Biochemist: The target is a bacterial RelE/ParE family toxin from a type II toxin-antitoxin system, and the binder is an antibody Fv.

Target: MPKLEFTNAALRDYKKLASAMIDRINRSIDGLETNPLPPGHRKFTAEETLYRVRVGDYRIIYDYHDGSDTLTVTRIRHRREVYR

Starting design: VH: QVQLQQSGAEVMKPGASVKISCKGTGYDFADYFMEWVKQRPGHGLERIGEIFPYSSLTNYNEKFRGKATFTADKSSKTAYMQLSSLTSEDSAVYYCARIDKDLDAMDYWGQGTSVTVSS VL: DVLMTQTPLSLPVSLGDQASISCRSSQSVLDDDGENQLEWYLQKPGQSPKLLIYKASNRFSGVPDRFSGSGSGTDFTLKISRVEAEDLGVYYCFQSDKAPDTFGGGTKLEIK

Where is the site?

Structural biologist: Mainly on a helical face that includes target Arg12, Tyr14 and Lys15, plus neighbouring strands. Numbering is sequential along each chain, not by an antibody scheme. Every structure and outcome here is computed, and nothing is measured.

Biochemist: Does binding get better or worse with heavy leucine 57 to glutamate and light aspartate 97 to glutamate?

Structural biologist: Far worse, the prediction says, with no reliable pose. Heavy Leu57 in CDR-H2 lies against target Phe6 and Tyr14, where a charge is probably unwelcome. Light Asp97 in CDR-L3 pairs with target Arg12, as glutamate might too.

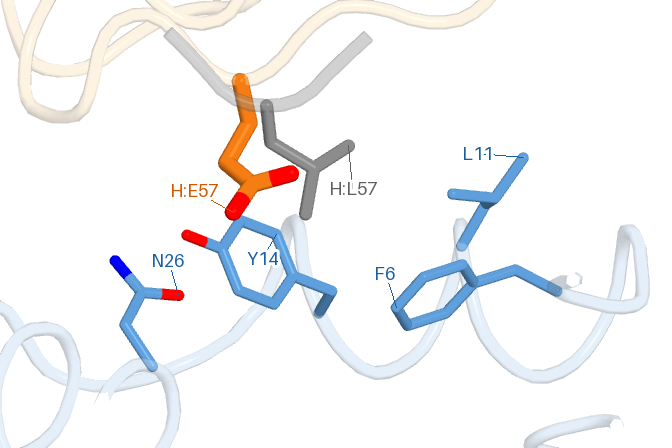
Heavy leucine 57 to glutamate near target Phe6 and Tyr14, with the old side chain gray, the new orange and target residues blue. Each close-up shows one of several predicted models, with close polar atoms joined by dashes; a bond that most other predictions lack is treated as absent in the text.

Biochemist: Are heavy phenylalanine 33 to lysine, light aspartate 31 to asparagine and light glutamine 37 to leucine likely to strengthen binding?

Structural biologist: No, they probably weaken it greatly. No convincing complex emerges. Heavy Phe33 in CDR-H1 rests on target Tyr14 and Lys15, which could repel another lysine. The two CDR-L1 substitutions remove charged and polar partners of target Arg12.

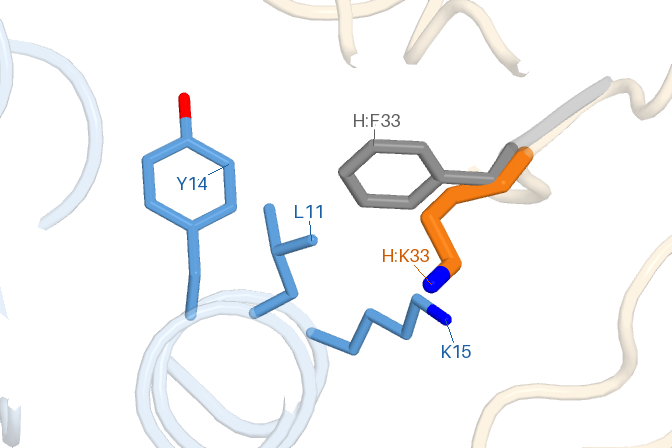
Heavy phenylalanine 33 to lysine, laid onto the earlier pose, beside target Leu11, Tyr14 and Lys15.

Biochemist: How does a variant with heavy phenylalanine 33 to leucine, light glutamine 37 to glutamate and light aspartate 97 to asparagine fare?

Structural biologist: It is predicted to fare far worse, and its placement is uncertain. Leucine lacks the flat ring that meets target Tyr14, and the acid beside target Arg12 moves to another position. Either could matter.

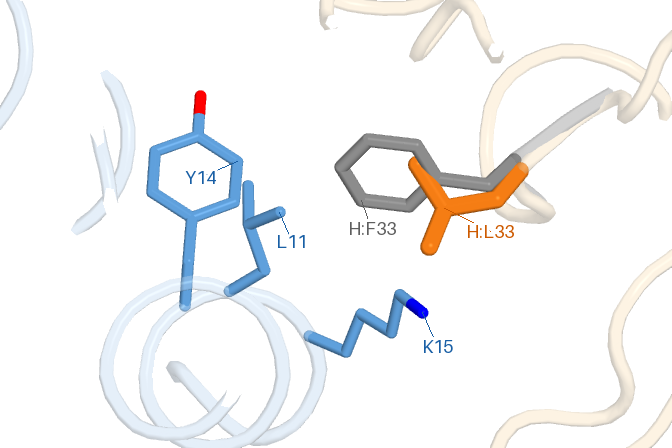
Heavy phenylalanine 33 to leucine, overlaid on the earlier pose, with target Leu11, Tyr14 and Lys15.

Biochemist: Do heavy tyrosine 54 to glutamate, light aspartate 31 to tryptophan and light alanine 99 to glutamine compromise recognition?

Structural biologist: Yes, severely in the model, which settles on no pose. Heavy Tyr54 covers target Ile22 and hydrogen-bonds to Asp23, so glutamate would bring two acids together. Light position 31 gives up its charge beside target Arg12, while light Ala99 only grazes target Asn8.

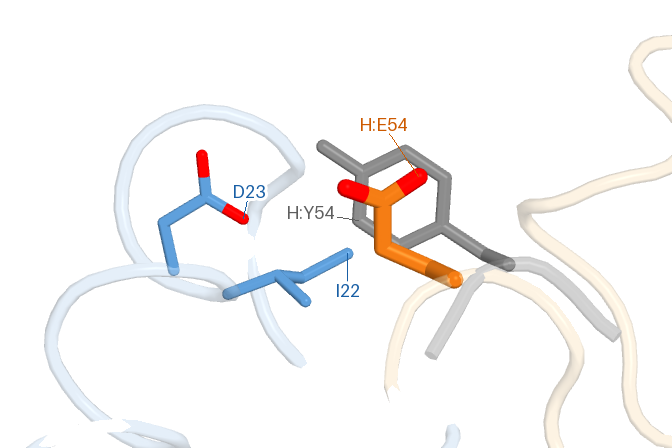
Heavy tyrosine 54 to glutamate beside target Ile22 and Asp23.

Biochemist: Predict the effect of heavy isoleucine 99 to asparagine, heavy aspartate 104 to phenylalanine and light aspartate 33 to glutamate on complex formation.

Structural biologist: It is predicted to be favoured, making this the current lead. In CDR-H3, heavy Asn99 hydrogen-bonds to target Lys15, where isoleucine only packed. Heavy Phe104 spreads across target Arg12, Lys15 and Lys16, whereas aspartate reached just Arg12; their long carbon stems plausibly suit a ring. Light Glu33 keeps a salt bridge to target Arg75 but loses the one to Arg77.

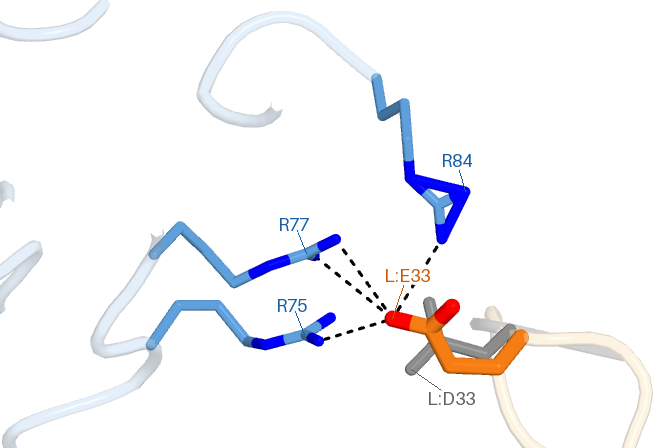
Light aspartate 33 to glutamate with target Arg75, Arg77 and Arg84.

Biochemist: Would heavy tyrosine 54 to glycine, heavy lysine 101 to histidine and light aspartate 97 to leucine outcompete the current lead?

Structural biologist: No, that variant would plausibly lose by a wide margin. Heavy Gly54 abandons target Ile22 and Asp23. Light Asp31 and position 97 both lose salt bridges to target Arg12, and heavy Asn99 loses its hydrogen bond. Gains such as heavy His101 packing on target Lys15 apparently cannot compensate.

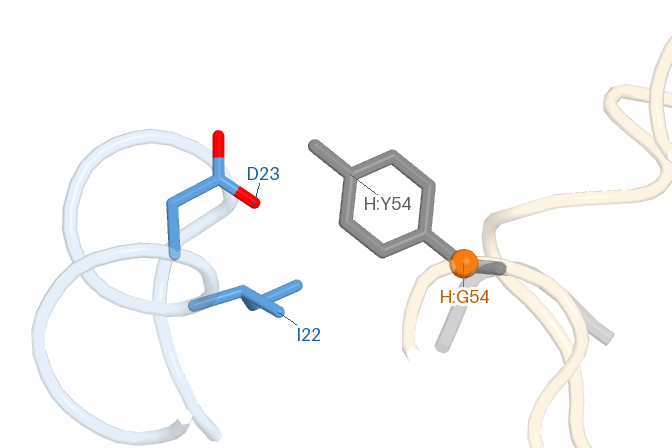
Heavy tyrosine 54 to glycine near target Ile22 and Asp23.

Biochemist: Is binding better or worse with heavy phenylalanine 52 to leucine, heavy tyrosine 54 to phenylalanine and light serine 96 to asparagine?

Structural biologist: Much worse, most likely, with no dependable pose. The heavy chain loses a ring against target Tyr14 and a hydroxyl near Asp23. Light Ser96 binds target Asn8 and Arg12 through its backbone, which a larger side chain might displace.

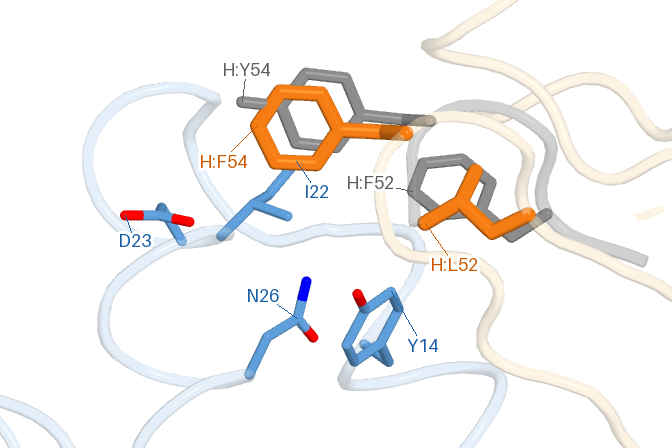
Heavy tyrosine 54 to phenylalanine and phenylalanine 52 to leucine, with target Tyr14, Ile22 and Asp23.

Biochemist: Are heavy glutamate 50 to aspartate, serine 55 to tryptophan and asparagine 99 to tryptophan likely to strengthen binding?

Structural biologist: No, they probably weaken it sharply, leaving the pose unresolved. Heavy Glu50 forms a salt bridge with target Lys15 that a shorter acid may not reach. The bulky tryptophans replace small hydrogen-bond partners of target Tyr14 and Lys15.

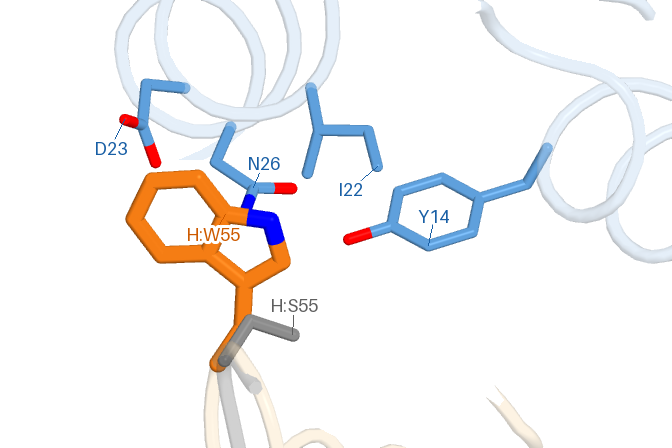
Heavy serine 55 to tryptophan, placed on the earlier pose, near target Tyr14 and Asn26.

Biochemist: How does heavy tyrosine 54 to glutamate with heavy serine 55 to histidine compare with the current lead?

Structural biologist: It is predicted to fare worse. Heavy Glu54 sits close to target Asp23, replacing packing and a hydrogen bond with likely repulsion. Heavy His55 trades the bond to target Tyr14 for one to Asp30, plus contact with Asn26.

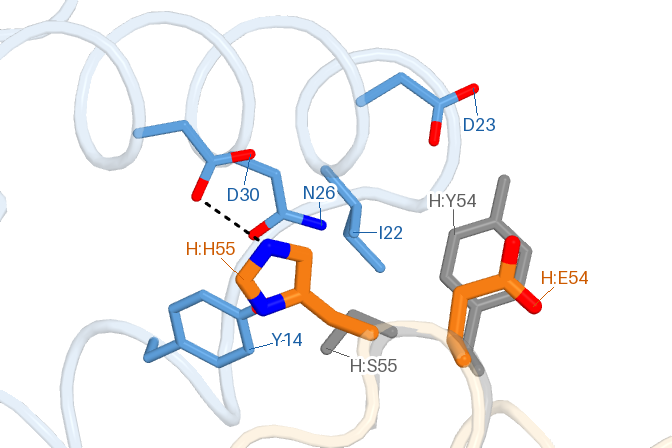
Heavy serine 55 to histidine and tyrosine 54 to glutamate, with target Tyr14, Asp23, Asn26 and Asp30.

Biochemist: Do heavy tyrosine 54 to phenylalanine, light aspartate 97 to glutamate and light lysine 98 to arginine compromise recognition?

Structural biologist: No, predicted recognition is about the same, so the current lead stays. Heavy Phe54 still covers target Ile22 and Asp23, suggesting the ring matters more than the hydroxyl. Light Glu97 still pairs with target Arg12, and position 98 remains marginal. That casts suspicion on heavy Glu57 in the first step.

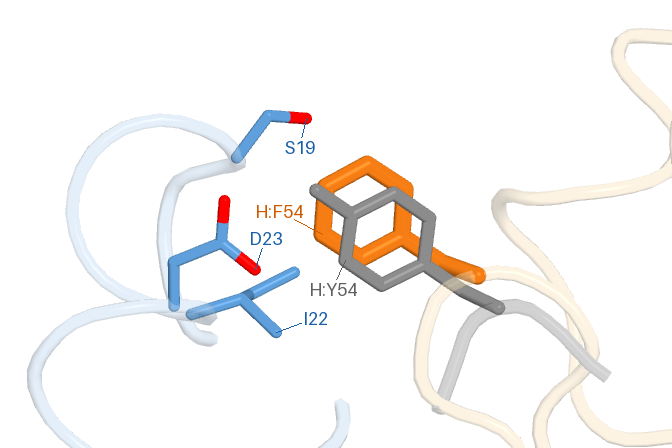
Heavy tyrosine 54 to phenylalanine beside target Ser19, Ile22 and Asp23.

Biochemist: What do heavy phenylalanine 33 to valine, glutamate 50 to aspartate and leucine 57 to isoleucine do to complex formation?

Structural biologist: It is predicted to be strongly disfavoured, with no trustworthy pose. Valine may leave a gap at target Leu11, Tyr14 and Lys15, the acid facing Lys15 shortens, and isoleucine reshapes the contact with target Phe6.

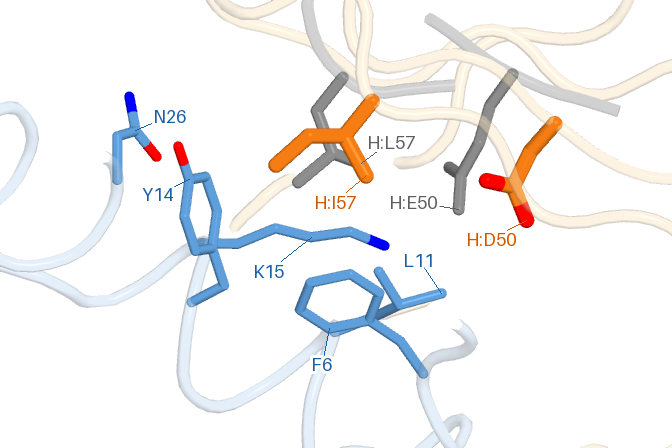
Heavy leucine 57 to isoleucine and glutamate 50 to aspartate, with target Phe6, Tyr14 and Lys15.

Biochemist: Would heavy phenylalanine 33 to tyrosine, tyrosine 54 to histidine and serine 55 to leucine outcompete the current lead?

Structural biologist: No, the model has that variant losing badly, without a clear pose. Both rings survive in altered form, but the added hydroxyl at 33 may not fit, and leucine cannot replace serine's hydrogen bond to target Tyr14.

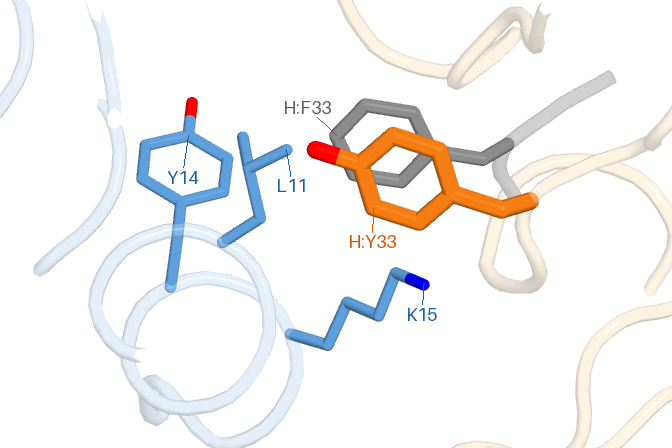
Heavy phenylalanine 33 to tyrosine near target Leu11, Tyr14 and Lys15.

Biochemist: Does binding get better or worse with heavy glutamate 35 to aspartate and light aspartate 97 to glycine?

Structural biologist: Far worse, most likely. Heavy position 35 loses its faint contact with target Lys15, and light Gly97 merely brushes target Arg12 instead of forming a salt bridge. These small losses may not explain so large a drop.

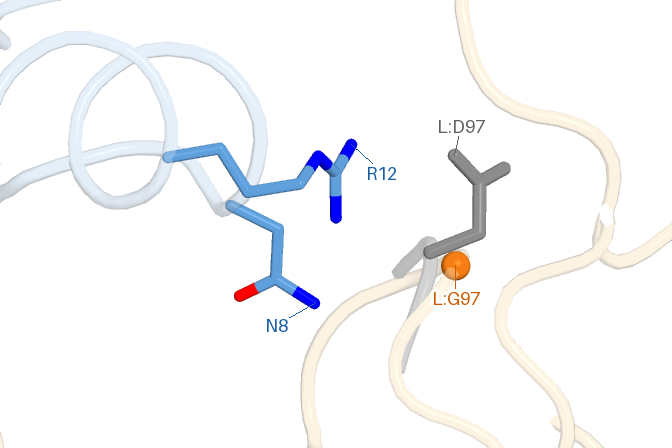
Light aspartate 97 to glycine with target Asn8 and Arg12.

Biochemist: Are heavy phenylalanine 33 to tryptophan and serine 55 to tyrosine likely to strengthen binding?

Structural biologist: No, they probably weaken it drastically, and no firm pose appears. Both enlarge side chains that already touch target Tyr14, so crowding is a reasonable guess.

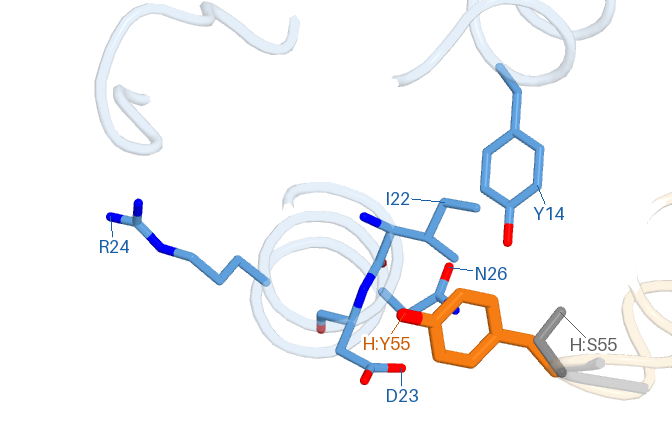
Heavy serine 55 to tyrosine, superposed on the earlier pose, near target Tyr14, Asp23 and Asn26.

Biochemist: How does heavy aspartate 31 to arginine with light aspartate 101 to serine fare?

Structural biologist: It is predicted to fare better and becomes the current lead. Heavy Arg31 skims target Leu17, Ser19 and Ile22, where aspartate made no lasting contact. Light Ser101 keeps the hydrogen bond to target Asn8 without a charge. The contacts alone hardly explain the gain.

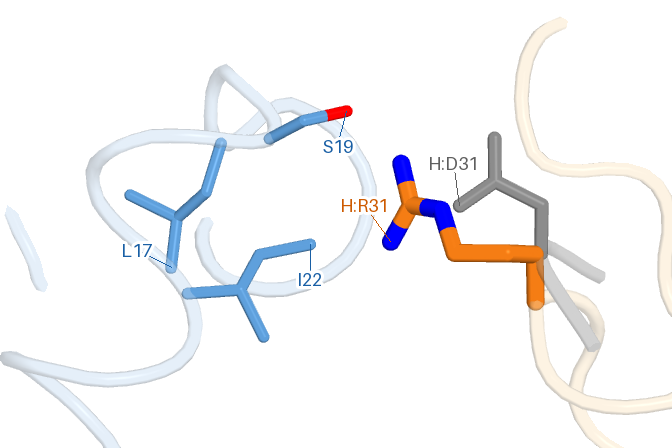
Heavy aspartate 31 to arginine beside target Leu17, Ser19 and Ile22.

Biochemist: Do heavy phenylalanine 33 to histidine, heavy phenylalanine 52 to serine and light glutamine 37 to tryptophan compromise recognition?

Structural biologist: No, predicted recognition improves, and all three are kept. Heavy His33 holds target Tyr14 and Lys15 but releases Leu11, while heavy Ser52 lets go of Tyr14. Light Trp37 packs against target Arg12 as glutamine did, now offering an aromatic face to the cation. Heavy Tyr54 gains contact with target Ser19, and heavy Asn99 packs against Lys15. Light Asp31 and Asp97 lose their salt bridges to target Arg12, and light Asp32 its bridge to Arg75, so packing may outweigh those pairs.

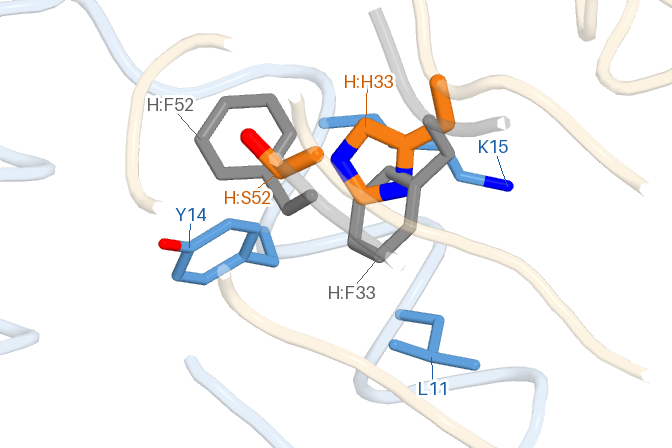
Heavy phenylalanine 33 to histidine and phenylalanine 52 to serine, with target Leu11, Tyr14 and Lys15.

Biochemist: Which design is best overall?

Structural biologist: That one, which carries the substitutions from steps five, fifteen and sixteen. It has a confidently modelled interface and is predicted to bind far better than the start.

Final design: VH: QVQLQQSGAEVMKPGASVKISCKGTGYDFARYHMEWVKQRPGHGLERIGEISPYSSLTNYNEKFRGKATFTADKSSKTAYMQLSSLTSEDSAVYYCARNDKDLFAMDYWGQGTSVTVSS VL: DVLMTQTPLSLPVSLGDQASISCRSSQSVLDDEGENWLEWYLQKPGQSPKLLIYKASNRFSGVPDRFSGSGSGTDFTLKISRVEAEDLGVYYCFQSDKAPSTFGGGTKLEIK

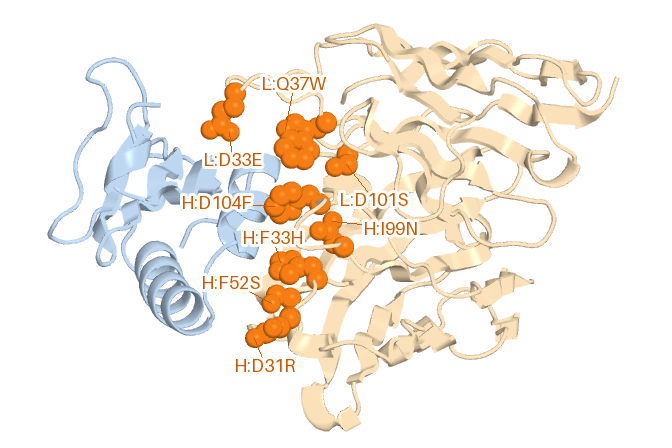
The final complex, with the target pale blue, the binder pale orange and side chains that differ from the start as orange spheres.

Biochemist: What does this target want from a binder?

Structural biologist: Substitutions came in groups, so single-position preferences are inferences. The predictions favour aromatic faces at heavy 104 and light 37 against the basic patch around target Arg12. Target Lys15 suits glutamate at heavy 50 and asparagine at heavy 99. Around target Tyr14, they favour histidine or phenylalanine at heavy 33, serine at 55 and leucine at 57, with another ring at heavy 54 over target Ile22. Light serines 96 and 101 hydrogen-bond to target Asn8, and an acid at light 33 meets the strand arginines.

They disfavour acids at heavy 54 or 57, a shorter acid at heavy 50, bulk at heavy 55, and larger or non-aromatic residues at heavy 33. Nor does every salt bridge need keeping, since the best design gives up several.